# Designing a minibinder against a Pseudomonas phage tail protein

Our target is a phage tail protein from Pseudomonas.

Target sequence: MRIWGADGALQIDENSFTIRVALSTLVTFEAGAAKGSQDFAVPGVGPGNGTAIVIPIGPYSASQTQFETEMLDGVARVYNHTRTYASSFRSSGTMRLIVMRWS

Starting binder: SIKKLHLDLEGQSEEDQLLVGGFVIDGMLLFMNDEEREELLEQVRASERIQEMMKAYRKRRDTFARQALKAGRKAYKRFMQ

Predicted complex (target, then binder):
Amino acid sequence: MRIWGADGALQIDENSFTIRVALSTLVTFEAGAAKGSQDFAVPGVGPGNGTAIVIPIGPYSASQTQFETEMLDGVARVYNHTRTYASSFRSSGTMRLIVMRWS
Amino acid sequence: SIKKLHLDLEGQSEEDQLLVGGFVIDGMLLFMNDEEREELLEQVRASERIQEMMKAYRKRRDTFARQALKAGRKAYKRFMQ
Repeated sequence: MRIWGADGALQIDENSFTIRVALSTLVTFEAGAAKGSQDFAVPGVGPGNGTAIVIPIGPYSASQTQFETEMLDGVARVYNHTRTYASSFRSSGTMRLIVMRWS
Repeated sequence: SIKKLHLDLEGQSEEDQLLVGGFVIDGMLLFMNDEEREELLEQVRASERIQEMMKAYRKRRDTFARQALKAGRKAYKRFMQ
């Protein structure tokens, strides 16, 4: 596999896989907020052609441990908790949401 | 046939370029067979930009995990006393 973009010259062919950023924004959940989510519109992006991540923007905070993302049709959803466990912690603070797309 | 990965990140902030690039490359390594992984690692060794991407992403992820573990250990020690 070869990676282009970082080296300048680009050539797209039938075996190419192009990743673009569809959204980059800040997401904040207040301390003490109930378990919930926030939605971010990303038209044309869904589970079949994109994914969403959250990344810390500053030093570690124990309150940021349980954020989760979900890529839906036209929407990136950010949860302030991990949905896998009913007893998961509620996270708070500000993260960077990045939504990538590949078509 | 050989897959080509194109990171079309022009116009994004430098930080976002590094983090997205690092996330994608680190994620690809999880699913590659040994031959594909070695081909990618050759490109990593040949490119300071790719190395910078991986370091930036891993630093954020690793710092988060380490500090969460330290916080948990402190709470445990307090209750053991």

Every structure and every change in binding that follows is a prediction, with no measurement behind it.

## Helix 3 and the region around target Y60

We begin with R60E+D62P+T63F+A68I, all in the binder's third helix, and predicted affinity rises sharply. T63 rests against target Y60 alone, whereas F63, in a shifted pose, also reaches target I55, P56, Q66 and M95. E60 hydrogen-bonds to target Y60, replacing the arginine's contacts with target I55 and P56, while P62 and I68 make little or no contact. Covering more nonpolar surface may help, but no edit is isolated here. All four carry forward as the running best.

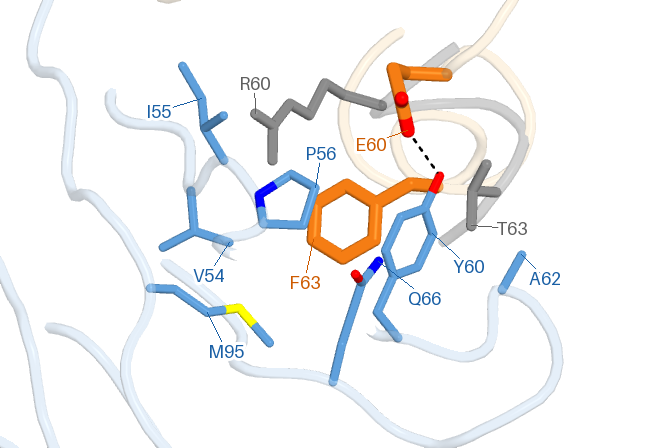
T63F and R60E near target I55, P56 and Y60, with the old binder laid onto the new pose, old side chains gray, new ones orange and target residues blue. Each close-up shows one of several predicted models, with close polar atoms joined by dashes; the text counts only contacts that most of the models share.

The next mutant, F63I, underperforms in silico. Isoleucine keeps target P56, Y60 and M95 and adds Q64, but loses I55 and the backbone hydrogen bond to Q66. Its branched shape may suit this helical site poorly.

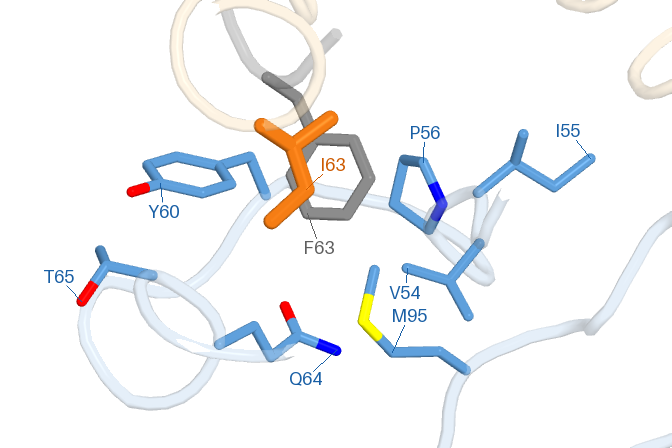
F63I beside target P56, Y60 and M95.

## The binder's strand and target F17 to I19

With H6L+D16Y+F23V+A71D, computed binding goes down steeply. In the running best, H6 pairs with the target's strand, D16 forms a salt bridge with target R96, F23 covers target I53 and M100, and A71 meets target T51. The mutant cannot be placed reliably, so we can only suspect the lost salt bridge, the missing ring or the new charge.

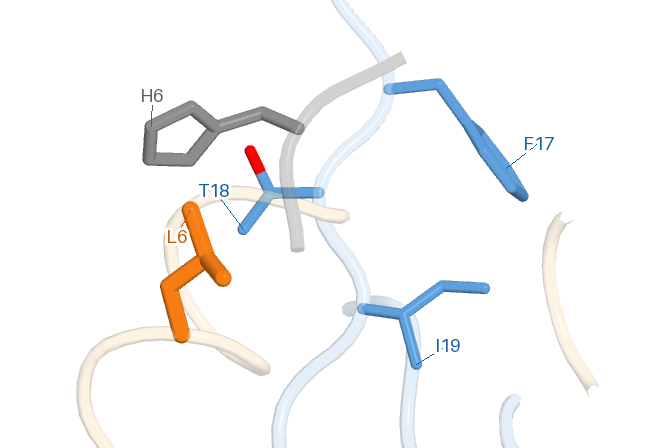
H6L near target F17, T18 and I19, with the mutant laid onto the earlier design's pose.

H6R+Q12L+F63A+F79M is expected to hurt. R6 keeps the strand pairing and hydrogen-bonds to target S16, but brings its positive charge near target R2. L12 gives up a hydrogen bond to target S24, A63 retains only target P56 and Y60, and M79 still touches target F17. We cannot tell which edit is responsible.

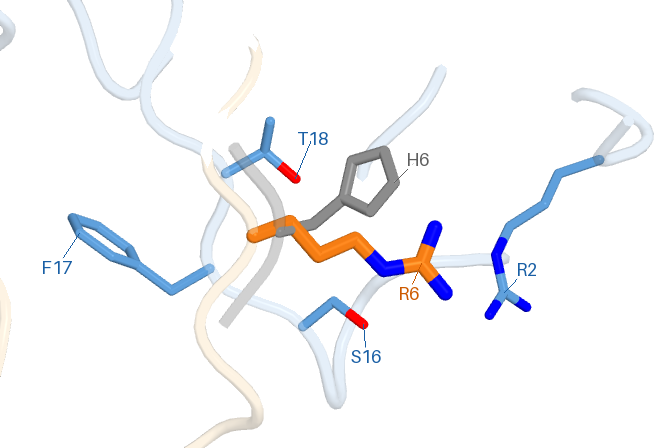
H6R among target R2, S16, F17 and T18.

For H6M alone, predicted affinity is lower. The backbone hydrogen bonds to target F17 and I19 persist, and methionine adds target W4 and G5 to the existing T18 contact. Elsewhere, binder E60 stops packing against target Y60, but the contacts offer no clear explanation.

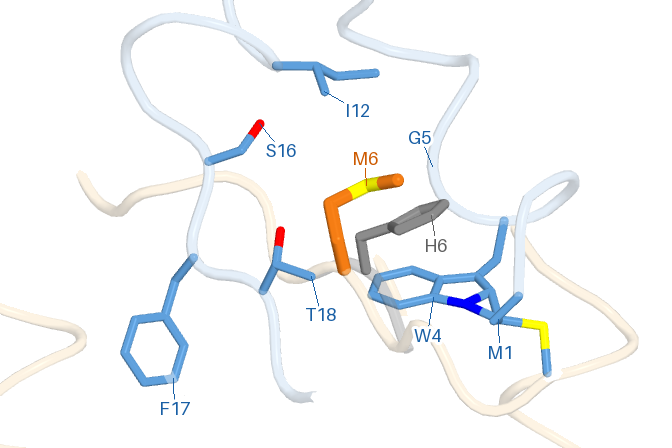
H6M beside target W4, G5 and T18.

One position earlier we try L5E, and predicted affinity falls a long way. Leucine lies against target F17, and with glutamate no dependable pose emerges. A charge is probably costly where a nonpolar side chain met an aromatic ring.

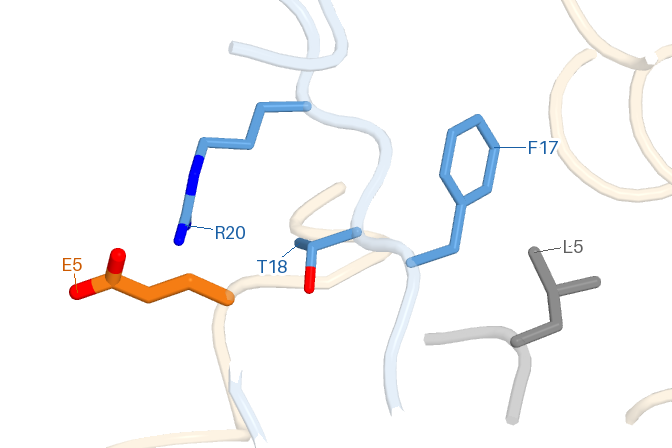
L5E near target F17, T18 and R20, with the mutant laid onto the earlier design's pose.

## Target W102, the neighboring strand and helix 1

Now A75M, in helix 3: computed binding goes up substantially. Alanine only grazes target F17 and W102, while methionine reaches target I19, M100 and W102, and the pose shifts. The long, flexible side chain likely fills nonpolar space that a methyl group leaves open. A75M joins the running best.

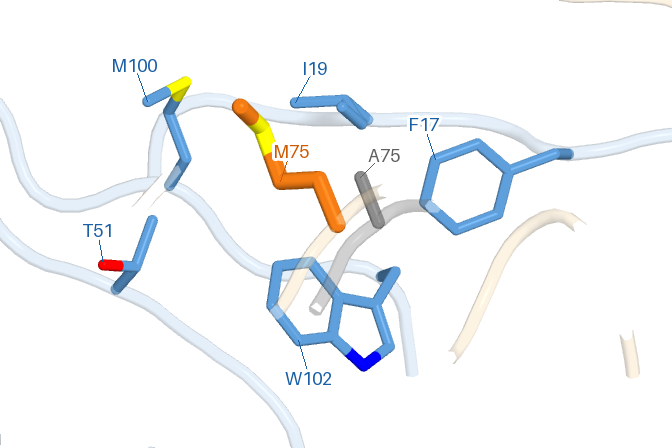
A75M among target I19, M100 and W102.

Back on the strand, H6N leaves predicted affinity about where it was. Asparagine preserves the backbone pairing and the hydrogen bond to target T18, while trading target W4 for L10 and the backbone of Q11. It seems a fair polar substitute, but the running best keeps histidine.

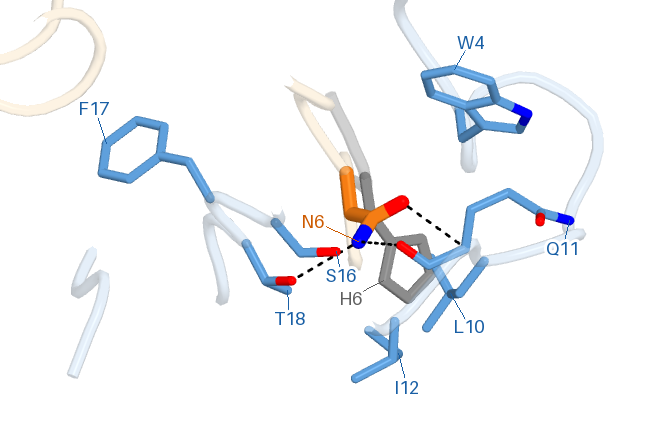
H6N beside target L10, Q11 and T18.

The mutant I2N+D8K+V24W+R66Q underperforms in silico. Reversing the charge at binder position 8 removes its salt bridge to target R20, although binder E10 takes over that partner in a shifted pose. W24 keeps target I19 but loses M100, and binder K4 loses its strand pairing. Binder positions 2 and 66 were only marginally engaged. The rearranged strand may account for the decline.

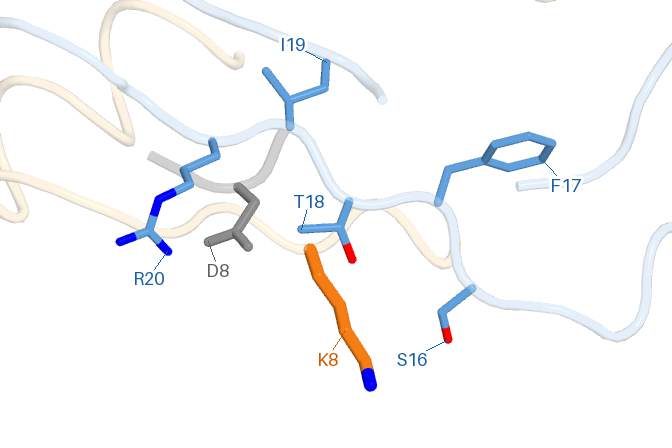
D8K near target T18, I19 and R20.

K4G+V20A+Q67F+A71G is expected to hurt a great deal. G4 loses the salt bridge to target D13 and the backbone bond to target N15. V20 sat against target I55 and I98, whereas A20 hardly reaches the surface. F67 stays on target I53 but cannot hydrogen-bond to the backbone of target V54. Binder position 71 makes little contact either way, though glycine may loosen the helix. These costs could add up.

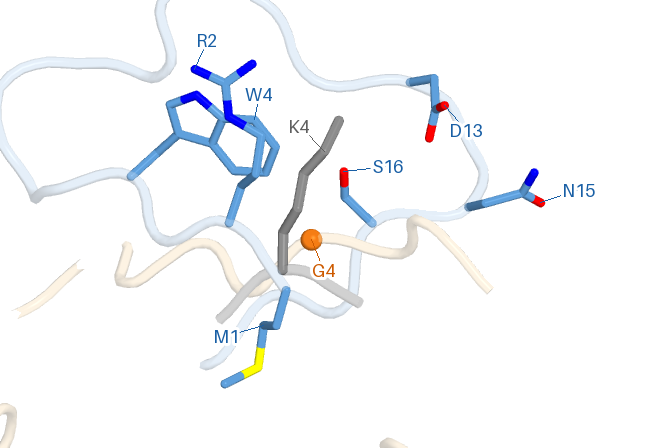
K4G near target D13, N15 and S16.

With R78A, computed binding is essentially unchanged. Alanine touches target F17 and W102 just as arginine does, suggesting that the long charged side chain is dispensable. The running best stays as it is.

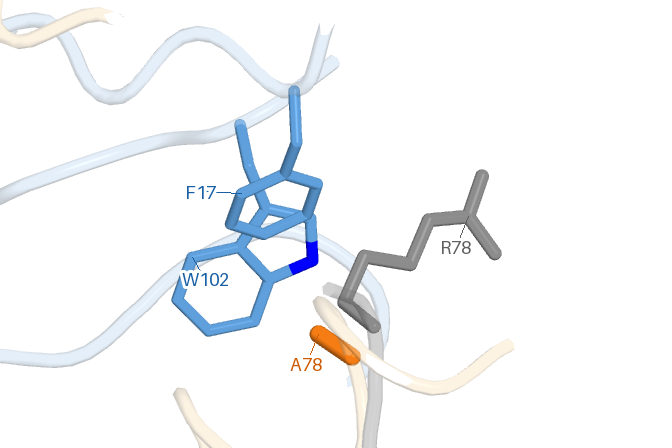
R78A beside target F17 and W102.

Next comes K3N+H6F+E60I+Q67I, and predicted affinity falls. N3 settles against target N15, but the three nonpolar replacements each remove hydrogen bonding: F6 to target T18, I60 to target Y60, and I67 to the backbone of target V54. New packing, such as F6 against target I12, apparently fails to compensate.

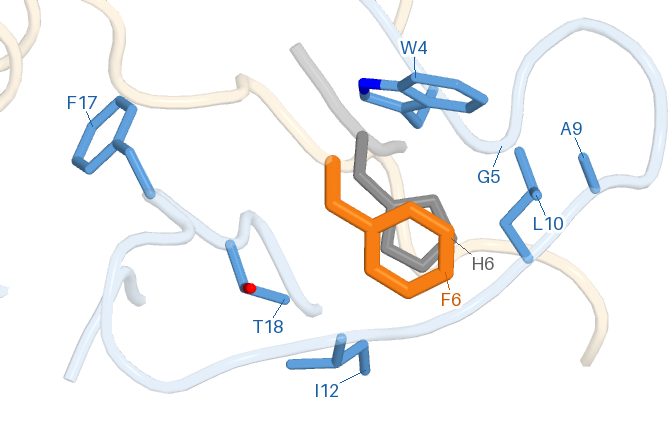
H6F among target W4, G5, I12 and T18.

Computed binding goes down with I2N+Q12I+F23I+E60F. F23 lay across target I53 and M100, and I23 merely brushes the first. I12 and F60 lose hydrogen bonds to target S24 and Y60 respectively, while N2 remains peripheral. Either the thinner packing or the missing polar contacts could be the cause.

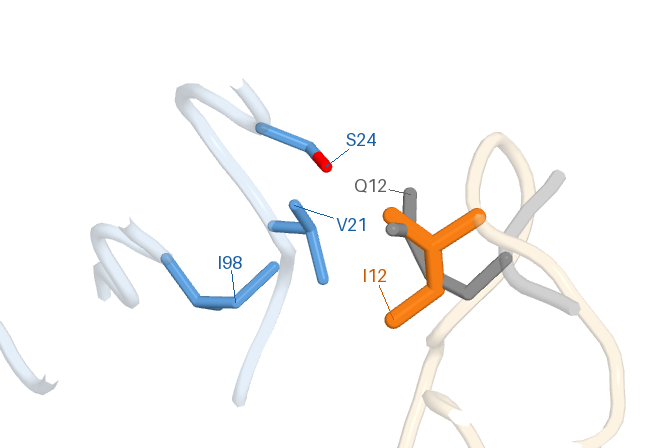
Q12I near target V21, S24 and I98.

For L7I+D8Q+M28S+F79P, predicted affinity is lower. I7 gains contact with target I3 and W4, but Q8 cannot keep the salt bridge to target R20. Binder M28 and F79 both leaned on target F17, and neither replacement does. Uncovering that ring may matter, and proline may also disturb the end of helix 3.

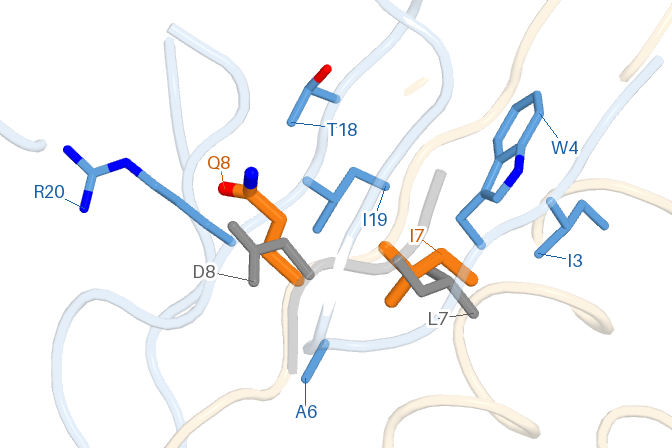
D8Q and L7I near target I3, W4, I19 and R20.

## Across the strand, the adjoining loop and helix 3

H6R+Q12L+P62D+R78A outperforms the running best in silico. R6 keeps the strand pairing and lies against target S16 and T18, without histidine's hydrogen bond to T18. L12 exchanges a hydrogen bond to target S24 for nonpolar contact with target I98, while retaining V21. D62, like the proline, scarcely meets the target, and A78 keeps target F17 and W102.

Since R78A alone changed little, the gain probably involves the other edits. H6R and Q12L also appeared in a mutant that underperformed, so the accompanying residues seem to matter. All four edits carry forward.

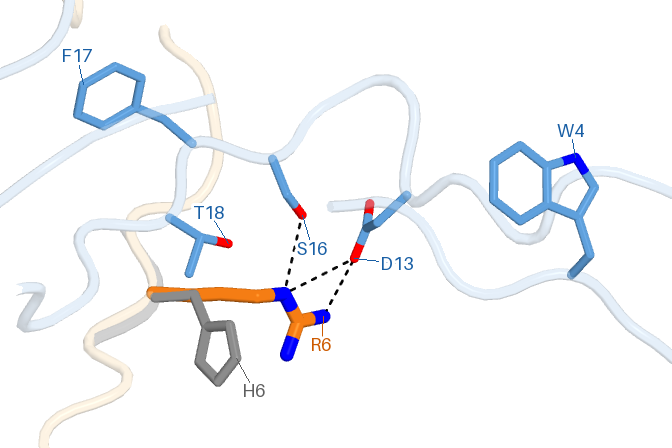
H6R beside target S16, F17 and T18.

On this background, F63A makes little difference to predicted affinity and is not kept. Alanine holds target P56 and Y60 but gives up V54, I55, T65 and M95. The contacts do not explain why this is tolerated when F63I was not. The backgrounds differ, and alanine generally suits a helix better than isoleucine, but we cannot call the ring essential.

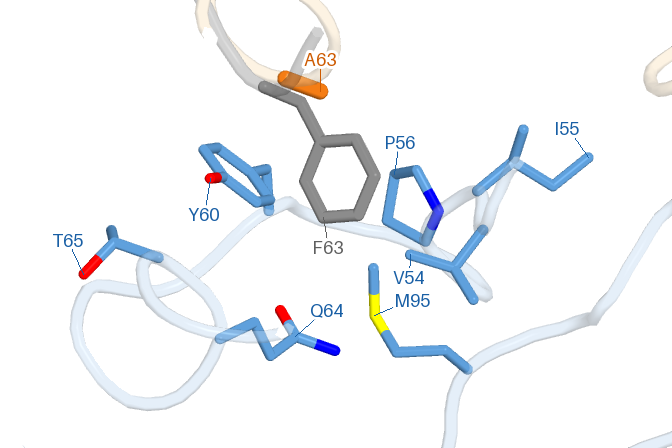
F63A near target I55, P56, Y60 and M95.

## The whole interface

The best design overall carries H6R+Q12L+R60E+T63F+A68I+A75M+R78A, with position 62 back at its starting aspartate. Its predicted affinity is far higher than that of the starting binder.

Final binder: SIKKLRLDLEGLSEEDQLLVGGFVIDGMLLFMNDEEREELLEQVRASERIQEMMKAYRKERDFFARQILKAGRKMYKAFMQ

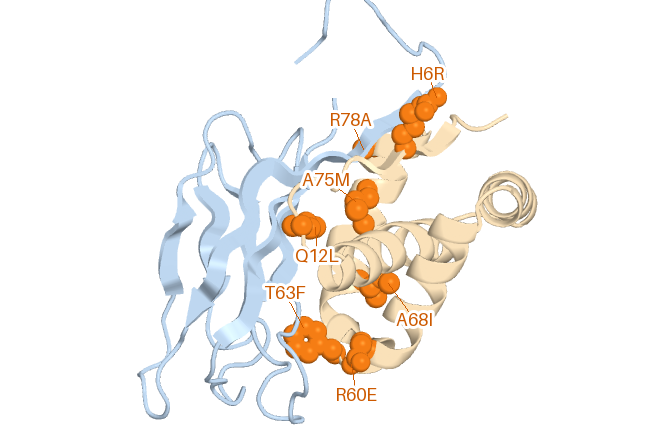
The final complex, with the target pale blue, the binder pale orange and side chains that differ from the start as orange spheres.

So what does this target want? The predictions favor a binder strand whose positions 4, 6 and 8 pair with the backbone of target N15, F17 and I19. They prefer leucine to glutamate at binder position 5. At position 6, polar histidine and asparagine do about equally well, arginine can fit, and methionine does worse.

They also favor nonpolar cover for the target's sheet. The clearest case is methionine at binder position 75, reaching target M100 and W102. In the modelled complex, binder L12, V20, F23 and V24 extend that cover, while M28 and F79 meet target F17. Alanine is enough at position 78, and position 63 accepts phenylalanine or alanine in the final setting, though isoleucine underperformed earlier.

Around this core, the favored design keeps acidic D8 and D16 near target R20 and R96, with E60 and Q67 hydrogen-bonding to target Y60 and the V54 backbone. The evidence here comes from combined edits and is less certain, but the predictions argue against stripping out those polar partners, shrinking the nonpolar side chains of helix 1, or putting glycine into the strand and the contact face of helix 3.